# Designing a minibinder for a GST N-terminal domain-containing protein from Anaerolineae

Target sequence: MIKLYRPADCPDCAEIEAALQEMVVAHQVIVLEGGQTAAELGPKVALPAIRENNRTISGPGAINTYLKELAKFVADWQRFQSDSCYLDDEGQTC

Starting binder: SKEKQRQIEKLQSQWNRAQKDYQRLKKYLVPIFGGPGSEEARRAEQRLQEKYARMKKKYERKLERILNQ

Computed backbone of the complex, before any changes:
Amino acid sequence: MIKLYRPADCPDCAEIEAALQEMVVAHQVIVLEGGQTAAELGPKVALPAIRENNRTISGPGAINTYLKELAKFVADWQRFQSDSCYLDDEGQTC
Amino acid sequence: SKEKQRQIEKLQSQWNRAQKDYQRLKKYLVPIFGGPGSEEARRAEQRLQEKYARMKKKYERKLERILNQ
């Protein structure tokens, strides 16, 4: 499960959330209000942050890079589940 | 024959790509779907393995067909 930890006031978060929604990937949005923390992030992680299992990605530049990597993985996963993307003449175009 | 060998090399290349993609997906599927022990990760890993097994059988059938030409 991918988690987005965000402050209540987060100008960059709309784009991040839209990207996750468009990928149709399972995710949670967790709003940390007024000094709230999350144990899995640790005390020094700047918000917004993405938590992917044991991996934490903090800051808008790193998050943008992560979202591009995630979109590639989702496309690869969808392609691998297709009936005809491998071992057929058409498979090399996927 | 040269044509038969060309067909085998093409099929092997396609199978090698499928194997590489399988290994990459296997490495990252569990972290993305919730980590070790999650039901979502378990189901995704099972689907990955089932698809890979079907592709292996398809590869074997195609190879047999080429060798019997």

All structures here are computed, and every verdict on binding comes from a prediction rather than a measurement.

## 1. What happens with L25H and L29I together?

This candidate ranks far lower than the starting design, which remains the incumbent. In the binder's first helix, Leu25 originally lies against the target's Phe73, Asp76, Trp77 and Phe80, and Leu29 against Phe73 and Trp77. The candidate cannot be placed reliably on the target. Polar histidine may suit this aromatic surface poorly, and β-branched isoleucine may fit differently, but their effects cannot be separated.

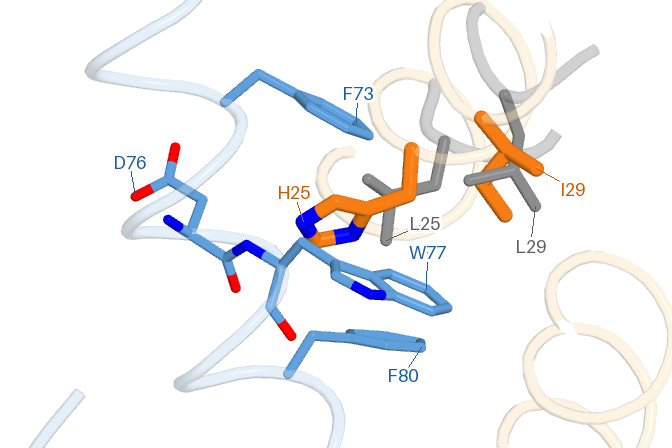
L25H and L29I near the target's Phe73, Asp76, Trp77 and Phe80, with old side chains gray, new ones orange and target residues blue. Dashes in these pictures mark polar contacts in a single prediction; the text follows the consensus of the predictions, so the two can differ.

## 2. How do F33Y and K51Q fare as a pair?

The pair is predicted to be advantageous and is carried forward. In the binder's loop, Phe33 only grazes the target, whereas Tyr33 rests on its Phe73 and forms a backbone-to-backbone hydrogen bond with its Met1. In the second helix, Gln51 keeps lysine's contact with the target's Phe80 and Gln81 and adds hydrogen bonds to Asp83 and the Phe80 backbone. Either substitution could account for the gain.

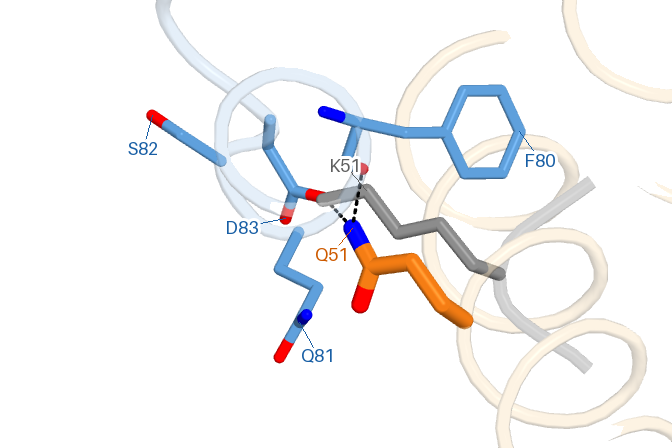
K51Q with the target's Phe80, Gln81, Ser82 and Asp83.

## 3. What does Y22I do?

Y22I is expected to give a weaker binder and is dropped. Isoleucine in the first helix still meets the target's Phe80, as tyrosine does, but the binder's Asp21 and Tyr52 lose touch with that ring. Tyrosine's flat side chain may help organize the packing around it.

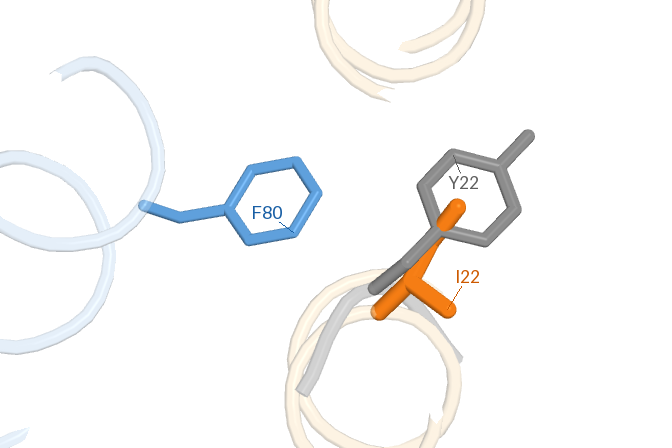
Y22I beside the target's Phe80.

## 4. Does E64K make a difference?

The ranking hardly moves, so the incumbent stays. Neither glutamate nor lysine at this second-helix position makes lasting contact with the target, which probably explains why reversing the charge matters so little.

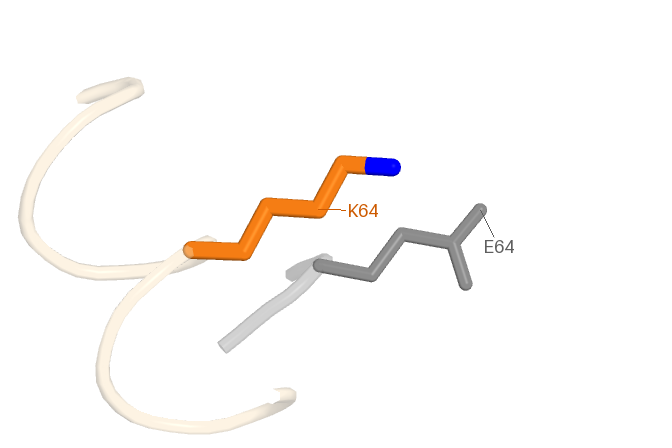
E64K, with no target residue close enough to draw.

## 5. What comes of P31S?

P31S is predicted to be tolerated, without displacing the incumbent. Late in the binder's first helix, Pro31 brushes the target's Glu52 and Asn53. Serine forms a hydrogen bond with Glu52, but this brings no clear benefit here.

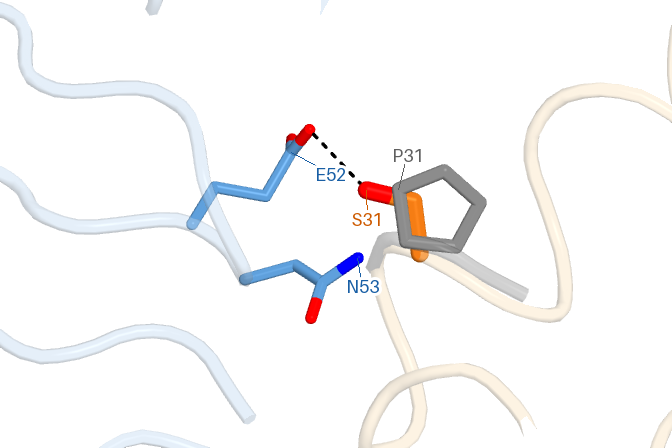
P31S near the target's Glu52 and Asn53.

## 6. How does K10E compare?

It ranks about level with the incumbent and is not kept. Lys10, in the first helix, forms a salt bridge with the target's Asp89, while glutamate finds no steady partner. The bridge may be worth little, or new contacts may offset its loss: the binder's Trp15 and Lys58 reach the target's Leu87 and Asp83 backbone, respectively.

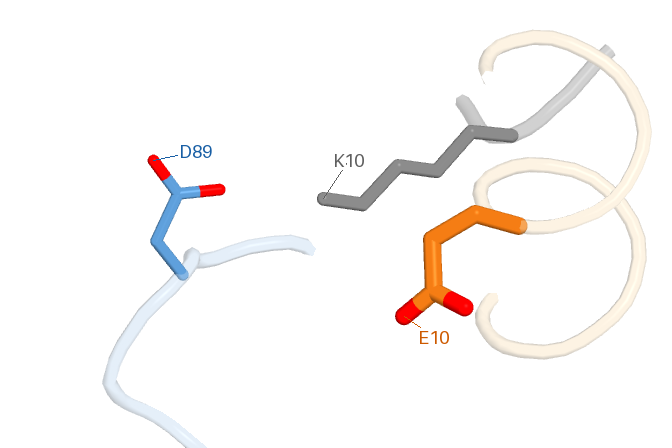
K10E and the target's Asp89.

## 7. What is the effect of M55Y?

The candidate ranks higher and becomes the incumbent. Met55, in the second helix, sits against the target's Phe80, Asp83, Tyr86 and Leu87. Tyrosine keeps the hydrophobic contacts and hydrogen-bonds to the backbone of Phe80 and Ser82, although the binder's Gln51 gives up its own bond to Phe80. A ring tipped with a hydroxyl seems well matched to a site offering both nonpolar side chains and free backbone groups.

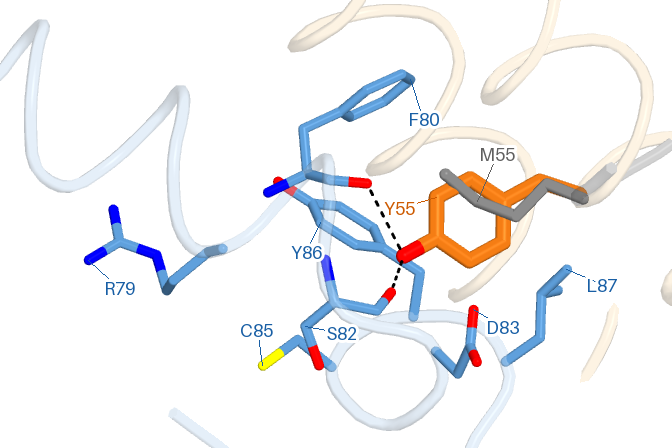
M55Y among target residues including Phe80, Ser82, Tyr86 and Leu87.

## 8. Does L11M change the picture?

L11M is predicted to be harmless, and the incumbent stands. Leucine and methionine at this first-helix position both only skim the target's Leu87. The binder's Lys58 gains hydrogen bonds to the backbone of the target's Tyr86 and Leu87, with no evident payoff.

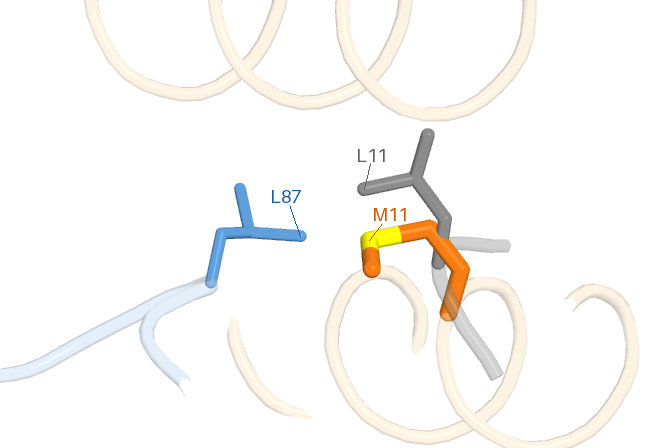
L11M near the target's Leu87.

## 9. What follows from A18V?

The prediction is essentially unchanged, so alanine stays. Ala18, in the first helix, lies against the target's Tyr86, and valine reaches Phe80 as well. Meanwhile the binder's Trp15 and Tyr59 lose contact with the target's Leu87, so gains and losses may cancel.

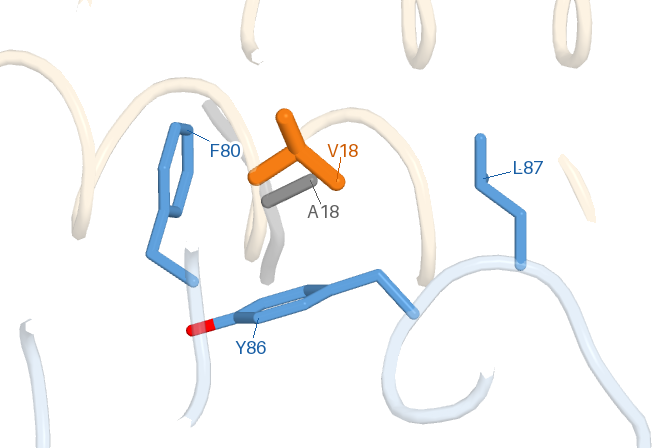
A18V with the target's Phe80, Tyr86 and Leu87.

## 10. And what follows from A18F?

A18F is predicted to be severely damaging and is discarded. Like valine, phenylalanine touches the target's Phe80 and Tyr86. However, the binder's Tyr52 loses its packing against Phe80, Tyr55 its hydrogen bond to that residue's backbone, and Trp15 its contact with Leu87. The site apparently has room for a small side chain, while a ring crowds its neighbors.

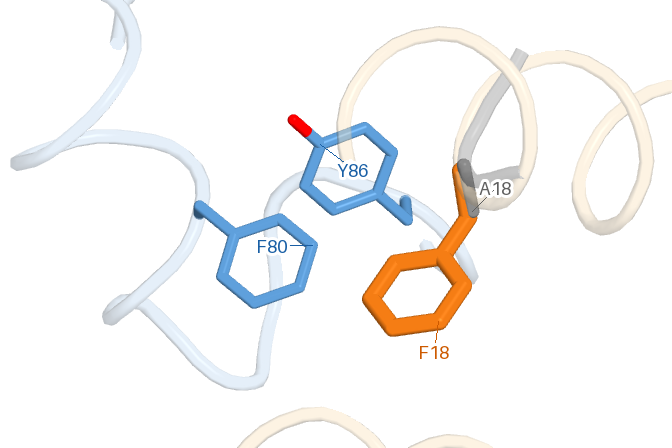
A18F with the target's Phe80 and Tyr86.

## 11. Where does Y28G land?

Y28G is expected to make a stronger binder and is adopted. Glycine gives up most of tyrosine's contact with the target's Phe73, yet nearby first-helix residues find new partners. The binder's Pro31 settles against the target's Glu52, and Ile32 trades Leu70 for Val25 and a backbone hydrogen bond with Ala26. Glycine usually destabilizes a helix, but removing the ring may let this end sit closer to the target.

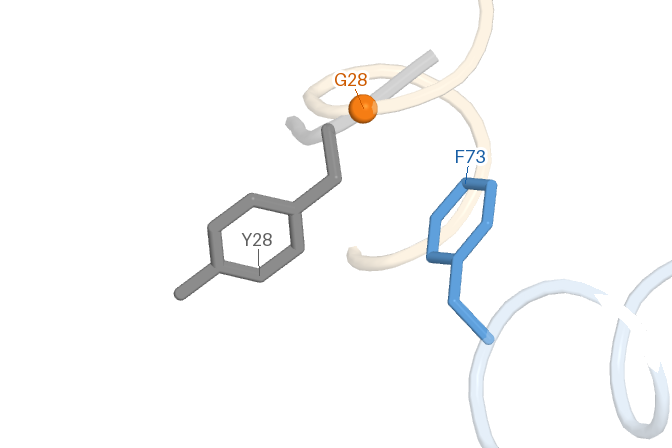
Y28G beside the target's Phe73.

## 12. What do R24L and Y52Q do together?

Together they are predicted to be tolerated, and neither is kept. The binder's Arg24 forms a salt bridge with the target's Asp76 but also lies near its positively charged Lys72 and Arg79. Leucine removes both attraction and repulsion, which may balance out. In the second helix, Gln52 meets the target's Phe80 as tyrosine does. The separate effects remain unknown.

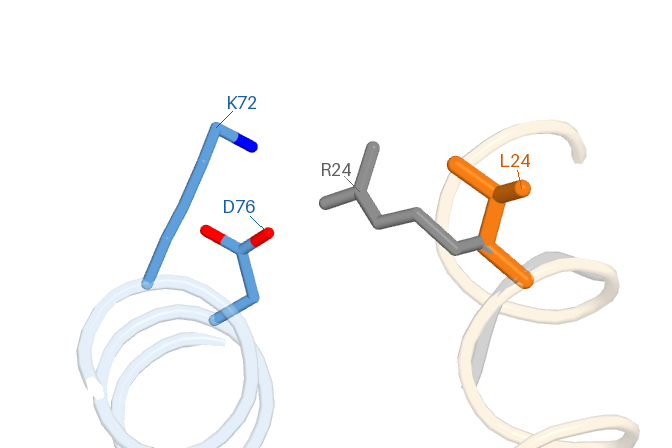
R24L near the target's Lys72 and Asp76.

## 13. How does G35Q fare?

It ranks lower, leaving the incumbent in place. Gly35, in the binder's loop, lightly touches the target's Met1 and Asn53, and glutamine brushes only Met1. The contacts do not explain the decline, though the loop may need a backbone shape that glycine adopts more easily.

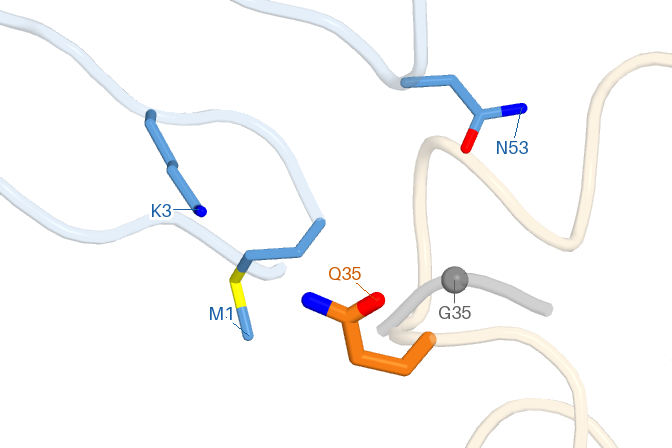
G35Q near the target's Met1, Lys3 and Asn53.

## 14. What about G34D?

This substitution is predicted to be harmful and is set aside. The binder's Gly34 has only faint contact with the target's Met1 and Ala26, and aspartate just with Met1. Next door, Ile32 loses its hold on the target's Val25 and Ala26, and Tyr33 loses a hydrogen bond it now makes to Trp77. Similar losses occur in candidate 12 without penalty, so strain in the loop may be the larger cause.

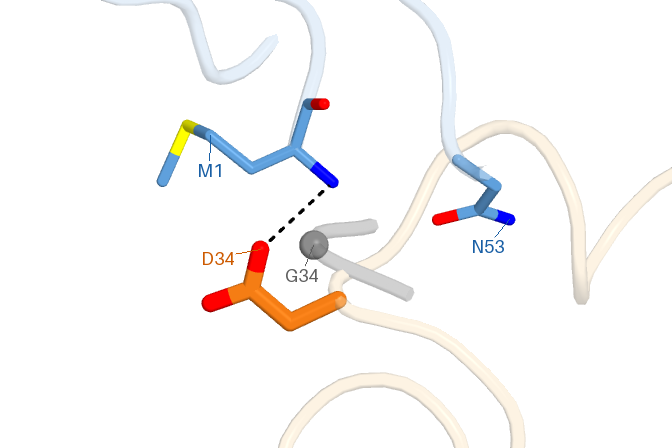
G34D near the target's Met1 and Asn53, with the old binder laid onto the new pose.

## 15. What does Y22W do?

With Y22W the design is expected to be a weaker binder, so tyrosine remains. Tryptophan still lies against the target's Phe80, and the only contact lost is between the binder's Ile32 and the target's Val25, which explains little. Since isoleucine also ranks lower, position 22 seems to need tyrosine's particular size and shape.

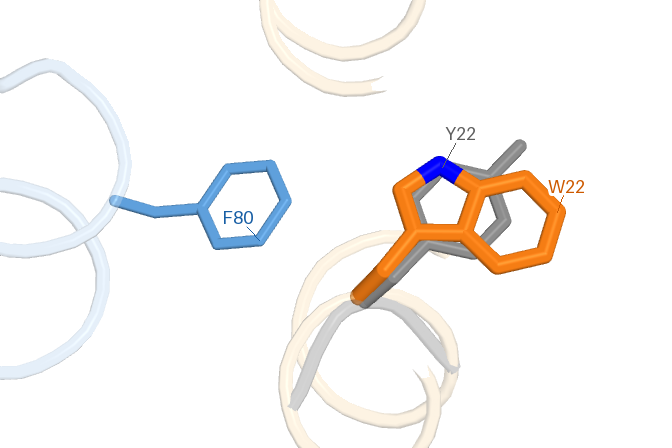
Y22W beside the target's Phe80.

## 16. Does Y33L matter?

The candidate ranks about the same and is not adopted. The binder's Tyr33 stacks against and hydrogen-bonds to the target's Trp77, whereas leucine merely grazes Met1. Ile32 shifts from the target's Val25 and Ala26 to Glu52 and Leu70, suggesting that this end of the binder has alternative ways to sit.

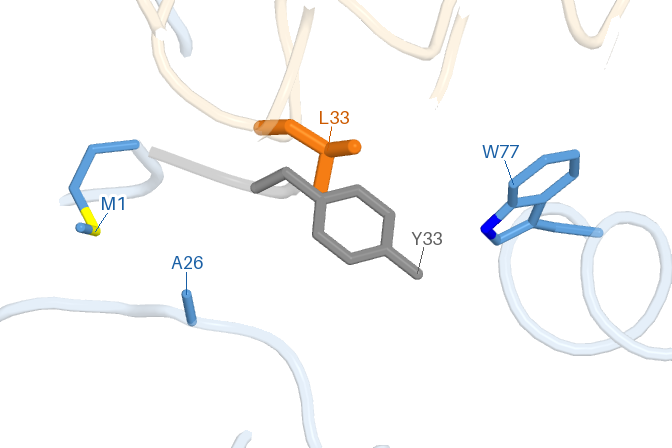
Y33L with the target's Met1, Ala26 and Trp77.

## 17. What happens with Y55M?

Restoring methionine ranks lower, so the binder keeps Tyr55. Methionine still touches the target's Phe80 and Tyr86, but loses Leu87 and cannot make tyrosine's hydrogen bonds to the backbone of Phe80 and Ser82. This mirrors candidate 7 and supports the inference that tyrosine's reach and hydroxyl are useful here.

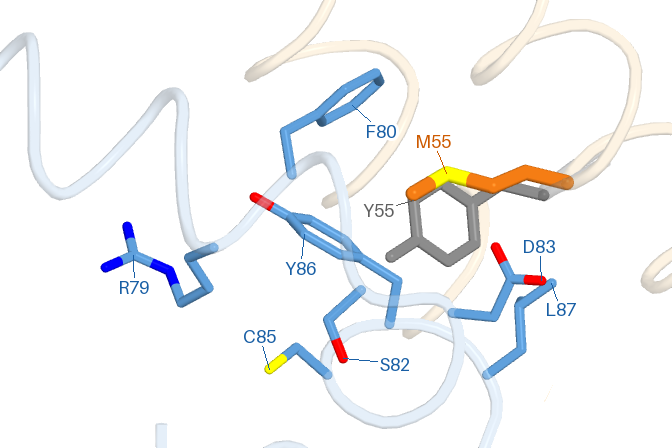
Y55M among target residues including Phe80, Ser82, Tyr86 and Leu87.

## 18. How does P31S fare in the present incumbent?

This time it is predicted to be helpful and is carried forward. The binder's Pro31 now lies against the target's Glu52 and shares a backbone hydrogen bond with Met1. Serine keeps both and adds a hydrogen bond to Asn53. Since candidate 5, the binder has acquired M55Y and Y28G, and the nearby glycine may position serine more usefully.

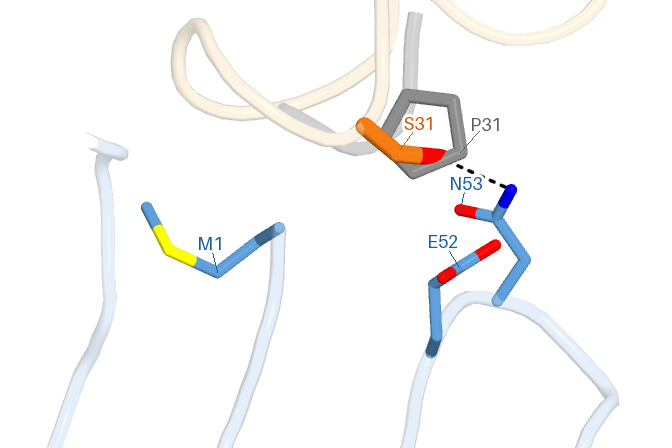
P31S with the target's Met1, Glu52 and Asn53.

## 19. What comes of R24Y?

R24Y is predicted to be harmless but no improvement, so arginine stays. Tyrosine in the first helix rests against the target's Phe73 and Asp76, giving up both the salt bridge to Asp76 and the like-charge proximity to Lys72. As with leucine in candidate 12, the bridge appears dispensable.

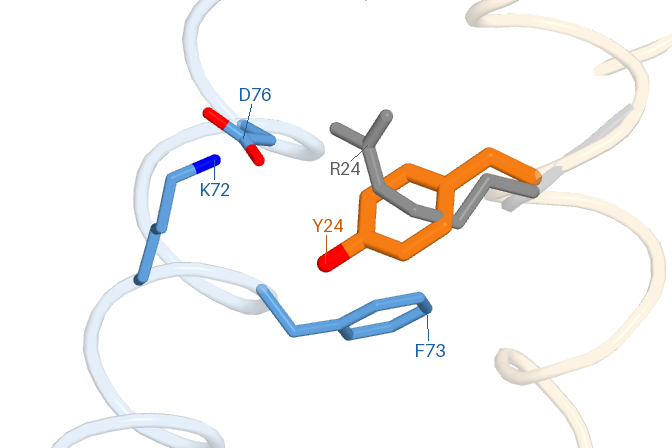
R24Y with the target's Lys72, Phe73 and Asp76.

## What does this target want from a binder?

The best design is candidate 18, which carries Y28G, P31S, F33Y, K51Q and M55Y. It ranks far higher than the start and has a confidently predicted interface.

Final binder: SKEKQRQIEKLQSQWNRAQKDYQRLKKGLVSIYGGPGSEEARRAEQRLQEQYARYKKKYERKLERILNQ

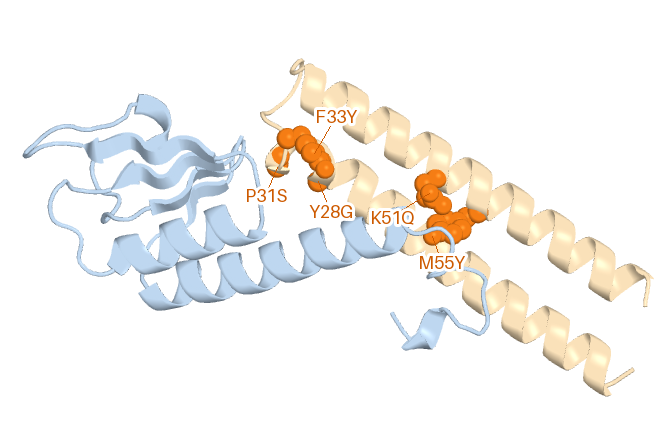
The final complex, with the target pale blue, the binder pale orange and side chains that differ from the start as orange spheres.

The predictions favor hydrophobic cover for the target's helical Phe73, Trp77 and Phe80 and for Tyr86 and Leu87 in the following loop. On the binder, that means leucines at 25, 29 and 48 (the first two tested only together, the last untested), tyrosine at 22 and a small side chain at 18. Tyrosine at 55 has the clearest support, combining packing with hydrogen bonds to the target's backbone. Gln51 adds polar contact nearby, though its benefit is never isolated.

Near the target's Met1, Glu52 and Asn53, the predictions favor small binder residues: glycine at 28, serine at 31 alongside it, and the loop glycines at 34 and 35. Binder positions 10, 11, 24, 33 and 64 tolerate the substitutions tried, even where a salt bridge is lost.

The changes to avoid, by these predictions, are a bulky ring at 18, isoleucine or tryptophan at 22, methionine at 55, aspartate at 34, glutamine at 35, and histidine at 25 combined with isoleucine at 29.